The binder covered a surface on the OmpA-like domain of the probable Escherichia coli lipoprotein YiaD made up of a strand near the start of the domain and the largely hydrophobic face of a neighboring helix. All structures and binding effects described here were computed rather than measured, and may be mistaken.

The target sequence was: GDNIILNMPNNVTFDSSSATLKPAGANTLTGVAMVLKEYPKTAVNVIGYTDSTGGHDLNMRLSQQRADSVASALITQGVDASRIRTQGLGPANPIASNSTAEGKAQNRRVEITLSPL

The starting binder was a nanobody with this sequence: EVQLVESGGGVVQPGRSLRLSCAASGFTLSSFGMHWVRQAPGKGLEWIGNISSSGEKSYNPSLKSLVTISRDDSTNTLYLQMNSLRAEDTAIYYCAKLDLKPIRPGQYDLKTYWGKGTLVTVSS

Structure prediction before any mutation:
């Protein structure tokens, strides 16, 4: 199976330290919902991530809340809720260095994975 | 170059019907899923529906009884039929094509091509 992973940086998707979607984030999720309509026989896994700074419990909670906000927006755009799972993984699975501001910004993201049912 | 040009908008009375067109160039329309999206004044984008490359259609549940998507492959044109129009249907209507651009194995950026939009105003 070929998975499709869509990456949404937190700084353009959400307000600072919040799970509230920015307008640009909401507009991007309209595009994501269109992808999900083109691939309707897929499971949708929404995973939130943070950088390595701050409290672990806060990062786990915020990343989960952000994943939930993304899922809610997709459902509002007509994606079947039964296809969607969310998870907050906090600072897990960095994709860049947590030692630089640029790397931390890349790690602060939500990943949306489409996998065959 | 991918281009999408919407047309057919204008001022229309409540209760009337309107058909919008989306002329596509730079790609074969039937090879891709195509979407209609709208944006009401001061609001975010709202997905209306799509037609897949195989011709299967899906609609936003809140609009499903009011809209029909079709396409004419011979003219490379996508259509949106809207019925029983209401003031709340006033919006700029866009057609959209999606492209998934690989950035590394299994990971993609979403590239969306939008037309310039066509304004529909529902007013008496």
């Amino acid at each position: 199976g070929d998975n499709i992973i869509l990456n949404m940086p937190n700084n353009v998707t959400f307000d600072s330290s919040s799970a509230t979607l920015k307008p640009a984030g909401a507009n991007t999720l309209t595009g994501v919902a269109m992808v999900l309509k083109e691939y309707p026989k897929t499971a949708v896994n929404v995973i939130g991530y943070t950088d390595s700074t701050g409290g672990h419990d806060l990062n786990m909670r915020l990343s989960q809340q952000r994943a939930d906000s993304v899922a809610s927006a997709l459902i509002t755009q007509g994606v079947d809720a039964s296809r969607i799972r969310t998870q907050g993984l906090g600072p897990a699975n960095p994709i860049a260095s947590n030692s630089t501001a640029e790397g931390k910004a890349q790690n602060r993201r939500v990943e949306i994975t489409l996998s065959p049912l | 170059e991918v281009q999408l040009v919407e047309s057919g908008g204008g001022v229309v009375q409540p209760g009337r019907s309107l058909r919008l067109s989306c002329a596509a160039s730079g790609f074969t329309l039937s090879s891709f899923g195509m979407h209609w999206v709208r944006q009401a004044p001061g609001k975010g984008l709202e997905w209306i529906g799509n037609i897949s490359s195989s011709g299967e259609k899906s609609y936003n549940p809140s609009l499903k009884s009011l809209v029909t998507i079709s396409r004419d492959d011979s003219t490379n044109t996508l259509y949106l039929q809207m019925n029983s129009l209401r003031a709340e249907d006033t919006a700029i209507y866009y057609c959209a094509k999606l492209d998934l651009k690989p950035i590394r194995p299994g990971q993609y950026d979403l590239k969306t091509y939008w037309g310039k939009g066509t304004l529909v105003t529902v007013s008496s």

Residues are numbered sequentially along each chain, not by an antibody scheme. At the outset, the binder's CDR3 lay along the strand, where G106 and Y108 formed backbone hydrogen bonds with target I5. Binder L98 and L110 rested on the helix around target V35, while binder H35, W47, A96, L98 and W114 surrounded target M34. H35 also formed a hydrogen bond with target E38.

When G106->V was modeled in CDR3, the complex with the target was slightly destabilized. The glycine had paired with the backbone of target I5, whereas the valine variant could not be placed reliably on the target, leaving no new contacts to explain the decline. The starting design remained the running best.

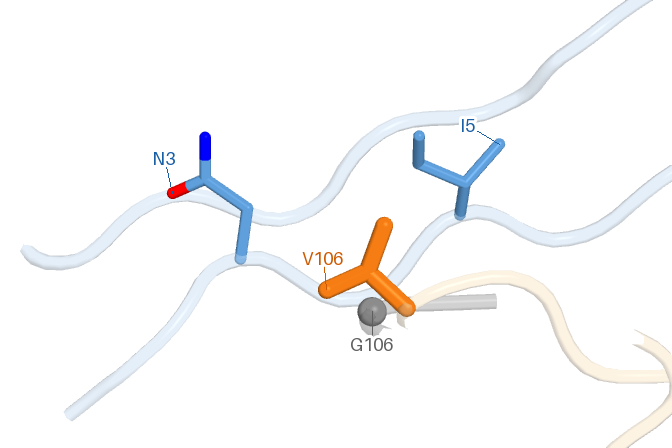
G106->V is shown with the old side chain in gray, the new one in orange, and target N3 and I5 in blue. Throughout, dashed lines are the polar contacts of just the one model drawn; the text follows the consensus of the predictions, so the two can differ.

Should G33->P be made in CDR1, the prediction ran, recognition of the target would improve. The glycine had only grazed target E38, but the proline ring packed against it, and binder V37 gained a contact with target M34. Proline adds nonpolar surface and restricts the backbone, and either property may have helped seat CDR1 against the helix. The substitution was carried forward.

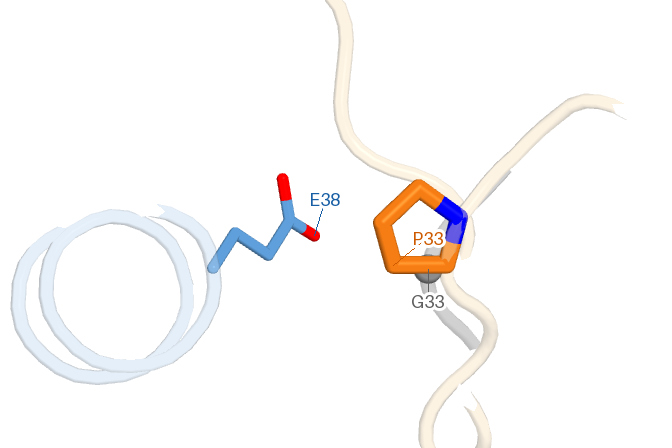
G33->P is shown beside target E38.

R104->M in the binder's CDR3, when compared with the running best, produced far looser predicted binding. The arginine had made only glancing contact with target I95, yet with methionine no dependable pose emerged. So light a contact did not explain so large a loss, although the arginine's charge or its capacity for hydrogen bonding may have mattered. R104 was retained.

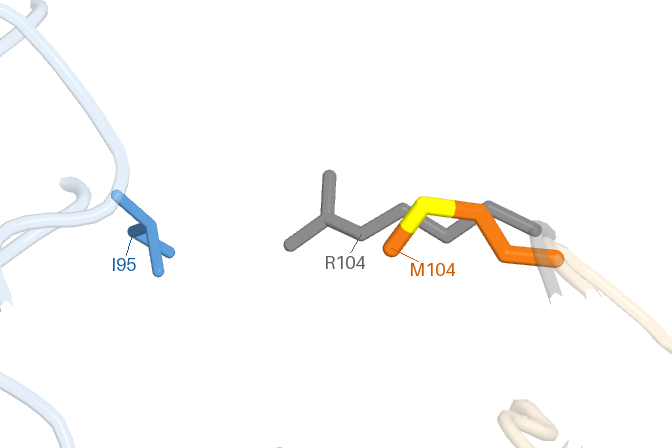
R104->M is shown near target I95.

Per the model, binding after L100->V, relative to the running best, moved sharply downward. This CDR3 leucine had touched target I4 on the strand, V35 on the helix and Y39 just beyond it. The valine variant had no well-defined placement. Valine is shorter and branches closer to the backbone, so it plausibly could not span that hydrophobic patch. The leucine stayed.

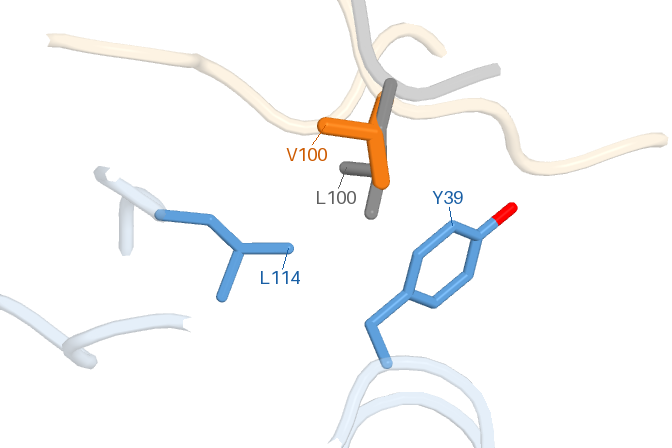
L100->V is shown with target Y39 and L114, the old binder laid onto the new pose.

The binder with G106->N + Q107->V + L110->I was a slightly stronger predicted hit than the running best. Within CDR3, N106 preserved the backbone hydrogen bond to target I5, and V107 lay against I5 as the glutamine had. I110 kept target V32 and V35 but exchanged G31 for L6, thereby touching both helix and strand. Binder I103 also gained contact with target N7, and binder R104 settled against target I95, though near the like charge of target R109. Binder L100 lost target I4.

Valine and isoleucine favor extended backbones, which may have suited a segment running alongside a strand, but no one substitution could be credited. All three were carried forward.

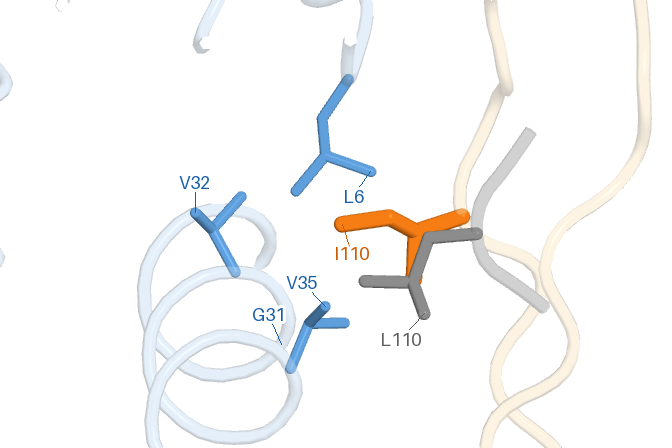
L110->I is shown among target L6, G31, V32 and V35.

When I103->V was modeled in CDR3, the stability of the complex was essentially unaffected. The smaller side chain no longer held steady contact with target N7. Meanwhile, binder V37 reached target T30, and binder W47 gained packing and a backbone hydrogen bond with target Q77. Either the N7 contact was worth little or these framework gains offset its loss. The running best kept I103.

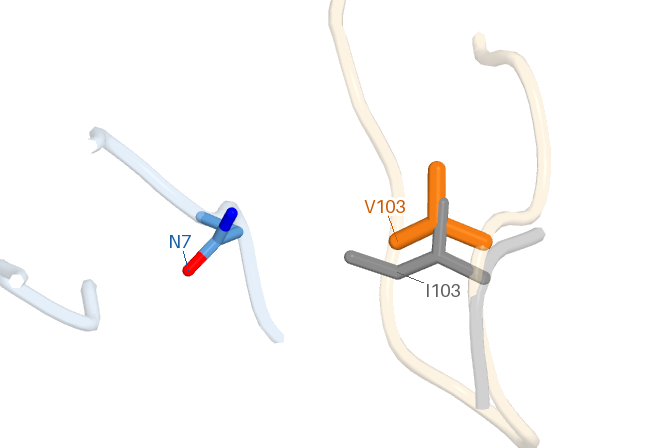
I103->V is shown near target N7.

Should H35->W be made in CDR1, recognition of the target was expected to continue about unaltered. The histidine had lain against target M34 and E38 and formed a hydrogen bond with E38. Tryptophan instead bonded to target N27 and spread over N27, T30, G31 and M34, and the pose shifted. Binder N50 gained target M34 and binder L100 gained target L6, while binder P33 lost target E38 and binder W47 traded target K37 for T30. The larger ring appeared to exchange one set of contacts for another of similar worth, and it was not adopted.

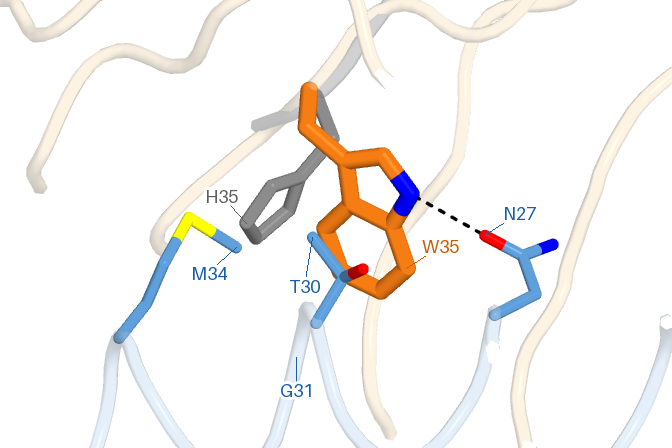
H35->W is shown with target N27, T30, G31 and M34, the old binder laid onto the new pose.

E56->S + K101->I + T112->V in the binder, when compared with the running best, produced looser computed binding. Neither position 56 in CDR2 nor position 101 in CDR3 had a lasting target contact before or after, and V112 in CDR3 merely brushed target G31 and M34. Binder L45 gained backbone hydrogen bonds with target N27 and T30, but binder H35, I103 and R104 lost their packing against target E38, N7 and I95, respectively. Those losses may have outweighed the gains, though the responsible substitution could not be identified. The set was dropped.

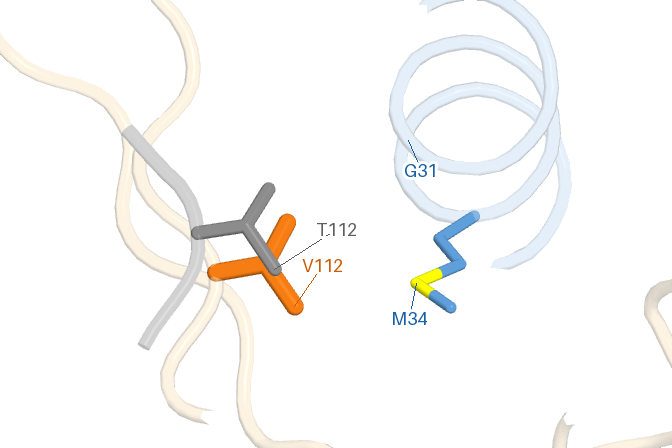
T112->V is shown near target G31 and M34.

Per the model, binding after E56->S + I103->P + K111->Y fell far below that of the running best. Of the original binder residues, only I103 had steadily touched the target, at N7, and the variant yielded no trustworthy pose. Proline removes a backbone hydrogen bond donor and might have distorted CDR3, but the accompanying substitutions left that uncertain. None was kept.

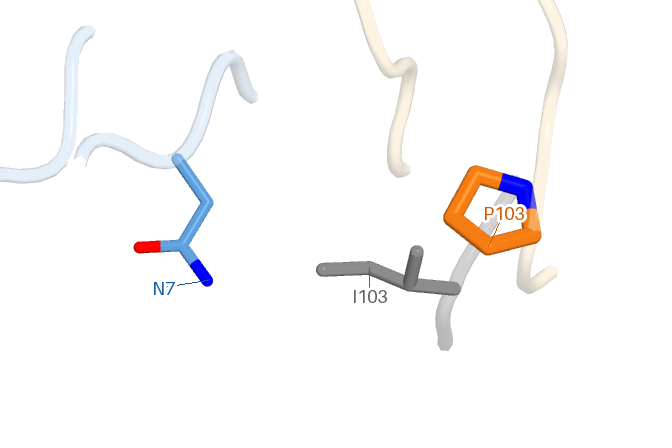
I103->P is shown near target N7.

The binder with K111->Y alone was predicted to be a hit comparable to the running best. Neither lysine nor tyrosine engaged the target steadily from this CDR3 position. Binder L45 and W47 gained backbone hydrogen bonds with target T30 and Q77, while binder I103 and R104 lost target N7 and I95. The neutral result suggested that the previous variant's decline came from I103->P, E56->S or the combination. The running best was unchanged.

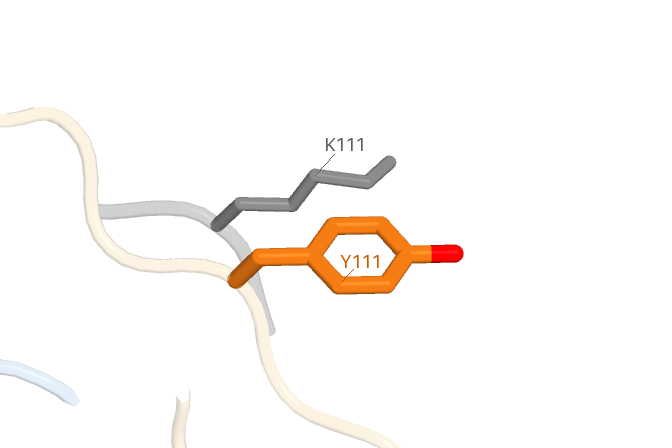
K111->Y is shown with no target residue close enough to be drawn.

When P33->R + N106->R + Y108->K was modeled, the complex with the target was destabilized. In CDR1, R33 formed a salt bridge with target E38, but binder H35 lost both its hydrogen bond and its packing there. In CDR3, R106 reached target G1 and kept the backbone bond to target I5. K108 also held I5, but gave up the tyrosine's packing against target I4 and its backbone bond to target N7. The new polar contacts apparently did not repay what was lost, and the variant was set aside.

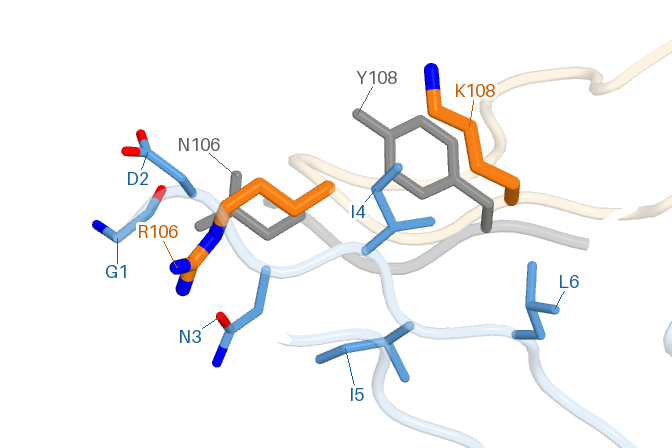
N106->R + Y108->K is shown along target residues G1 through L6.

Should K101->I be made alone, the model indicated, recognition of the target would improve. Neither side chain made a steady target contact, and the only gain was binder A96 against target M34, so the contacts offered little explanation. An indirect effect on the shape of CDR3 was possible. The result also suggested that the earlier set containing this substitution had suffered from E56->S, T112->V or their interplay with it. I101 joined the running best.

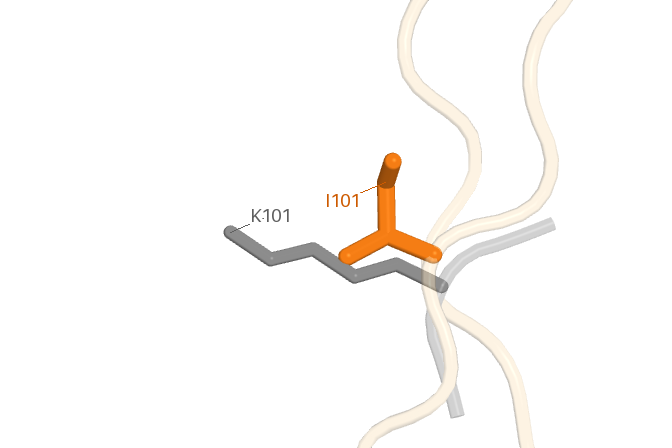
K101->I is shown with no target residue near enough to appear.

P33->H + H35->F + N106->T in the binder, when compared with the running best, produced far looser predicted binding. H33 only skimmed target M34 and E38. F35, whose side chain cannot form the histidine's hydrogen bond, left E38 and lay over target T30, G31 and M34. T106 kept the backbone bond to target I5 and added a bond to the backbone of target N3. The pose shifted, and binder L45 and W47 lost their contacts with target Q77 and K37, respectively.

The weakened hold on E38 may have contributed, but H35->W had also released it with little net cost, so that was unlikely to be the whole reason. The substitutions were discarded.

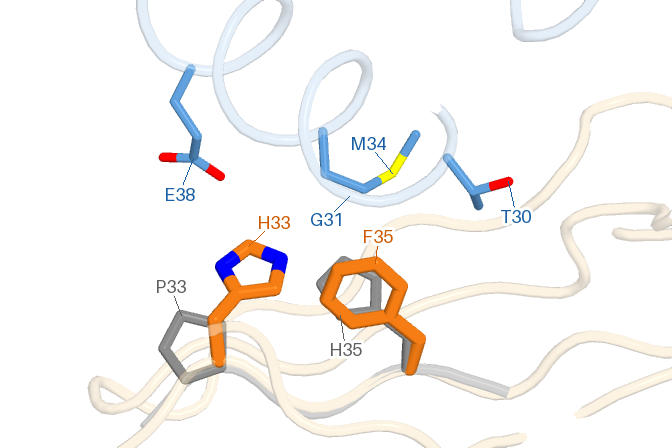
P33->H + H35->F is shown with target T30, G31, M34 and E38, the old binder laid onto the new pose.

Per the model, binding after R104->G + N106->L + I110->Y moved steeply downward from the running best. Binder R104 had been lying against target I95 and forming a salt bridge with target E111, while binder N106 paired with target I5 and binder I110 fitted among target L6, V32 and V35. No reliable pose was found for the variant. Glycine could not supply that salt bridge, consistent with the earlier loss from methionine, and tyrosine may have been too bulky for the isoleucine's site. These effects could not be separated, and the running best stood.

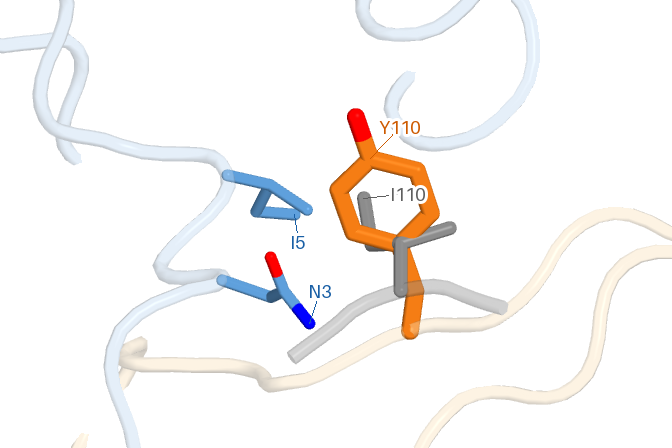
I110->Y is shown with target N3 and I5, the old binder laid onto the new pose.

The binder with Y108->K alone was a weaker predicted hit than the running best. Lysine preserved the backbone hydrogen bonds to target I5 and N7 but lost the ring's packing against target I4. Binder N106 gained target D2, while binder L45, A96 and I103 lost contacts with target Q77, M34 and N7, respectively. Because the backbone pairing survived, the tyrosine side chain itself appeared to matter, probably as a better partner for nonpolar I4. Y108 was retained.

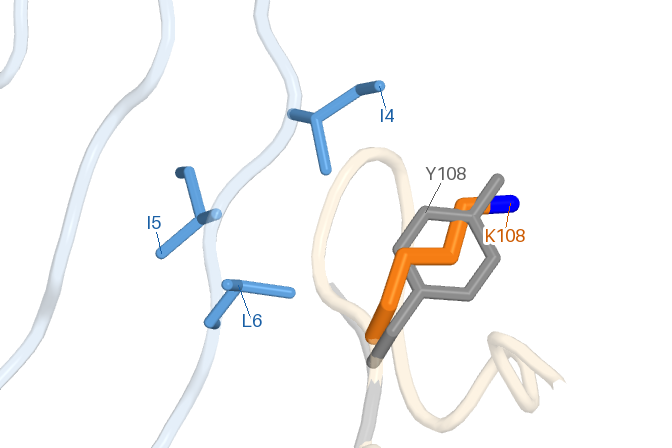
Y108->K is shown beside target I4, I5 and L6.

When Y108->W was modeled, the complex with the target was greatly destabilized. Tryptophan still covered target I4 and bonded to target I5, but the backbone bond to target N7 disappeared. Despite some gains elsewhere, binder H35, W47 and L98 lost their packing against target E38, M34 and V35, respectively. Covering I4 was evidently not enough, and the larger ring may have disturbed the binder's fit on both strand and helix. The tyrosine stayed.

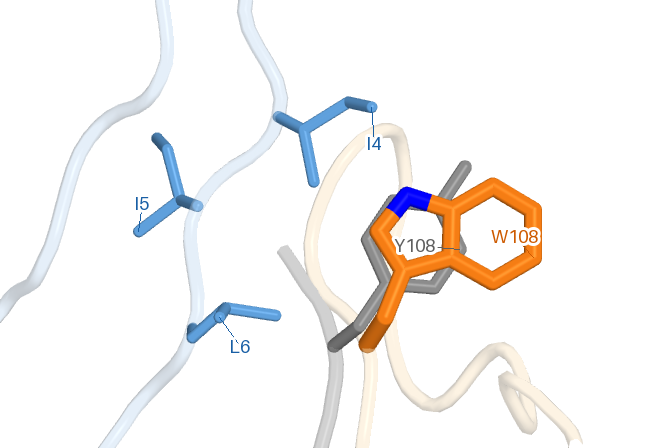
Y108->W is shown beside target I4, I5 and L6.

The best design overall carried G33->P + K101->I + G106->N + Q107->V + L110->I. It was predicted to bind far better than the starting nanobody, with moderate confidence in the modeled interface.

Its sequence was: EVQLVESGGGVVQPGRSLRLSCAASGFTLSSFPMHWVRQAPGKGLEWIGNISSSGEKSYNPSLKSLVTISRDDSTNTLYLQMNSLRAEDTAIYYCAKLDLIPIRPNVYDIKTYWGKGTLVTVSS

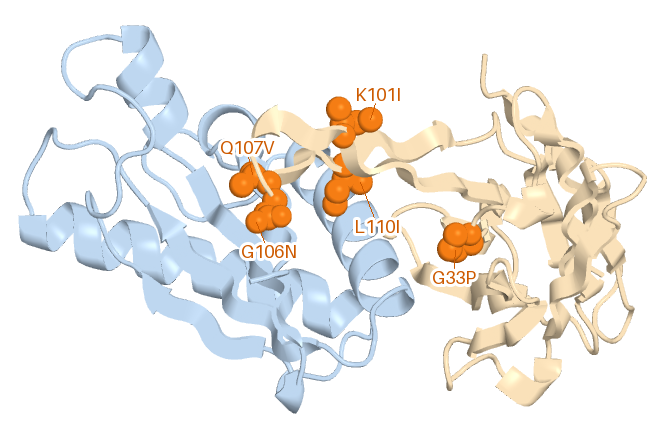
The whole final complex is shown with the target in pale blue, the binder in pale orange, and the side chains that differ from the start as orange spheres.

The predictions favored a binder that held the target's strand and helix together. Along the strand, this meant backbone pairing from binder positions 106 and 108 to target I5 and N7, with tyrosine at 108 covering target I4. The helix was best served by aliphatic side chains of adequate reach: binder L98 and L100 around target V35, and binder I110, adopted together with N106 and V107, extending to target L6. Binder P33 and H35 suited target E38, framework residues W47 and W114 helped enclose target M34, and binder R104 suited the site beside target I95 and E111. Isoleucine was preferred to lysine at binder position 101 despite making no steady contact.

The predictions argued against shortening binder L100, removing the arginine at 104, or placing lysine or tryptophan at 108. They also cautioned, on the weaker evidence of combined substitutions, against proline at 103, tyrosine at 110, and replacing P33 with arginine or histidine.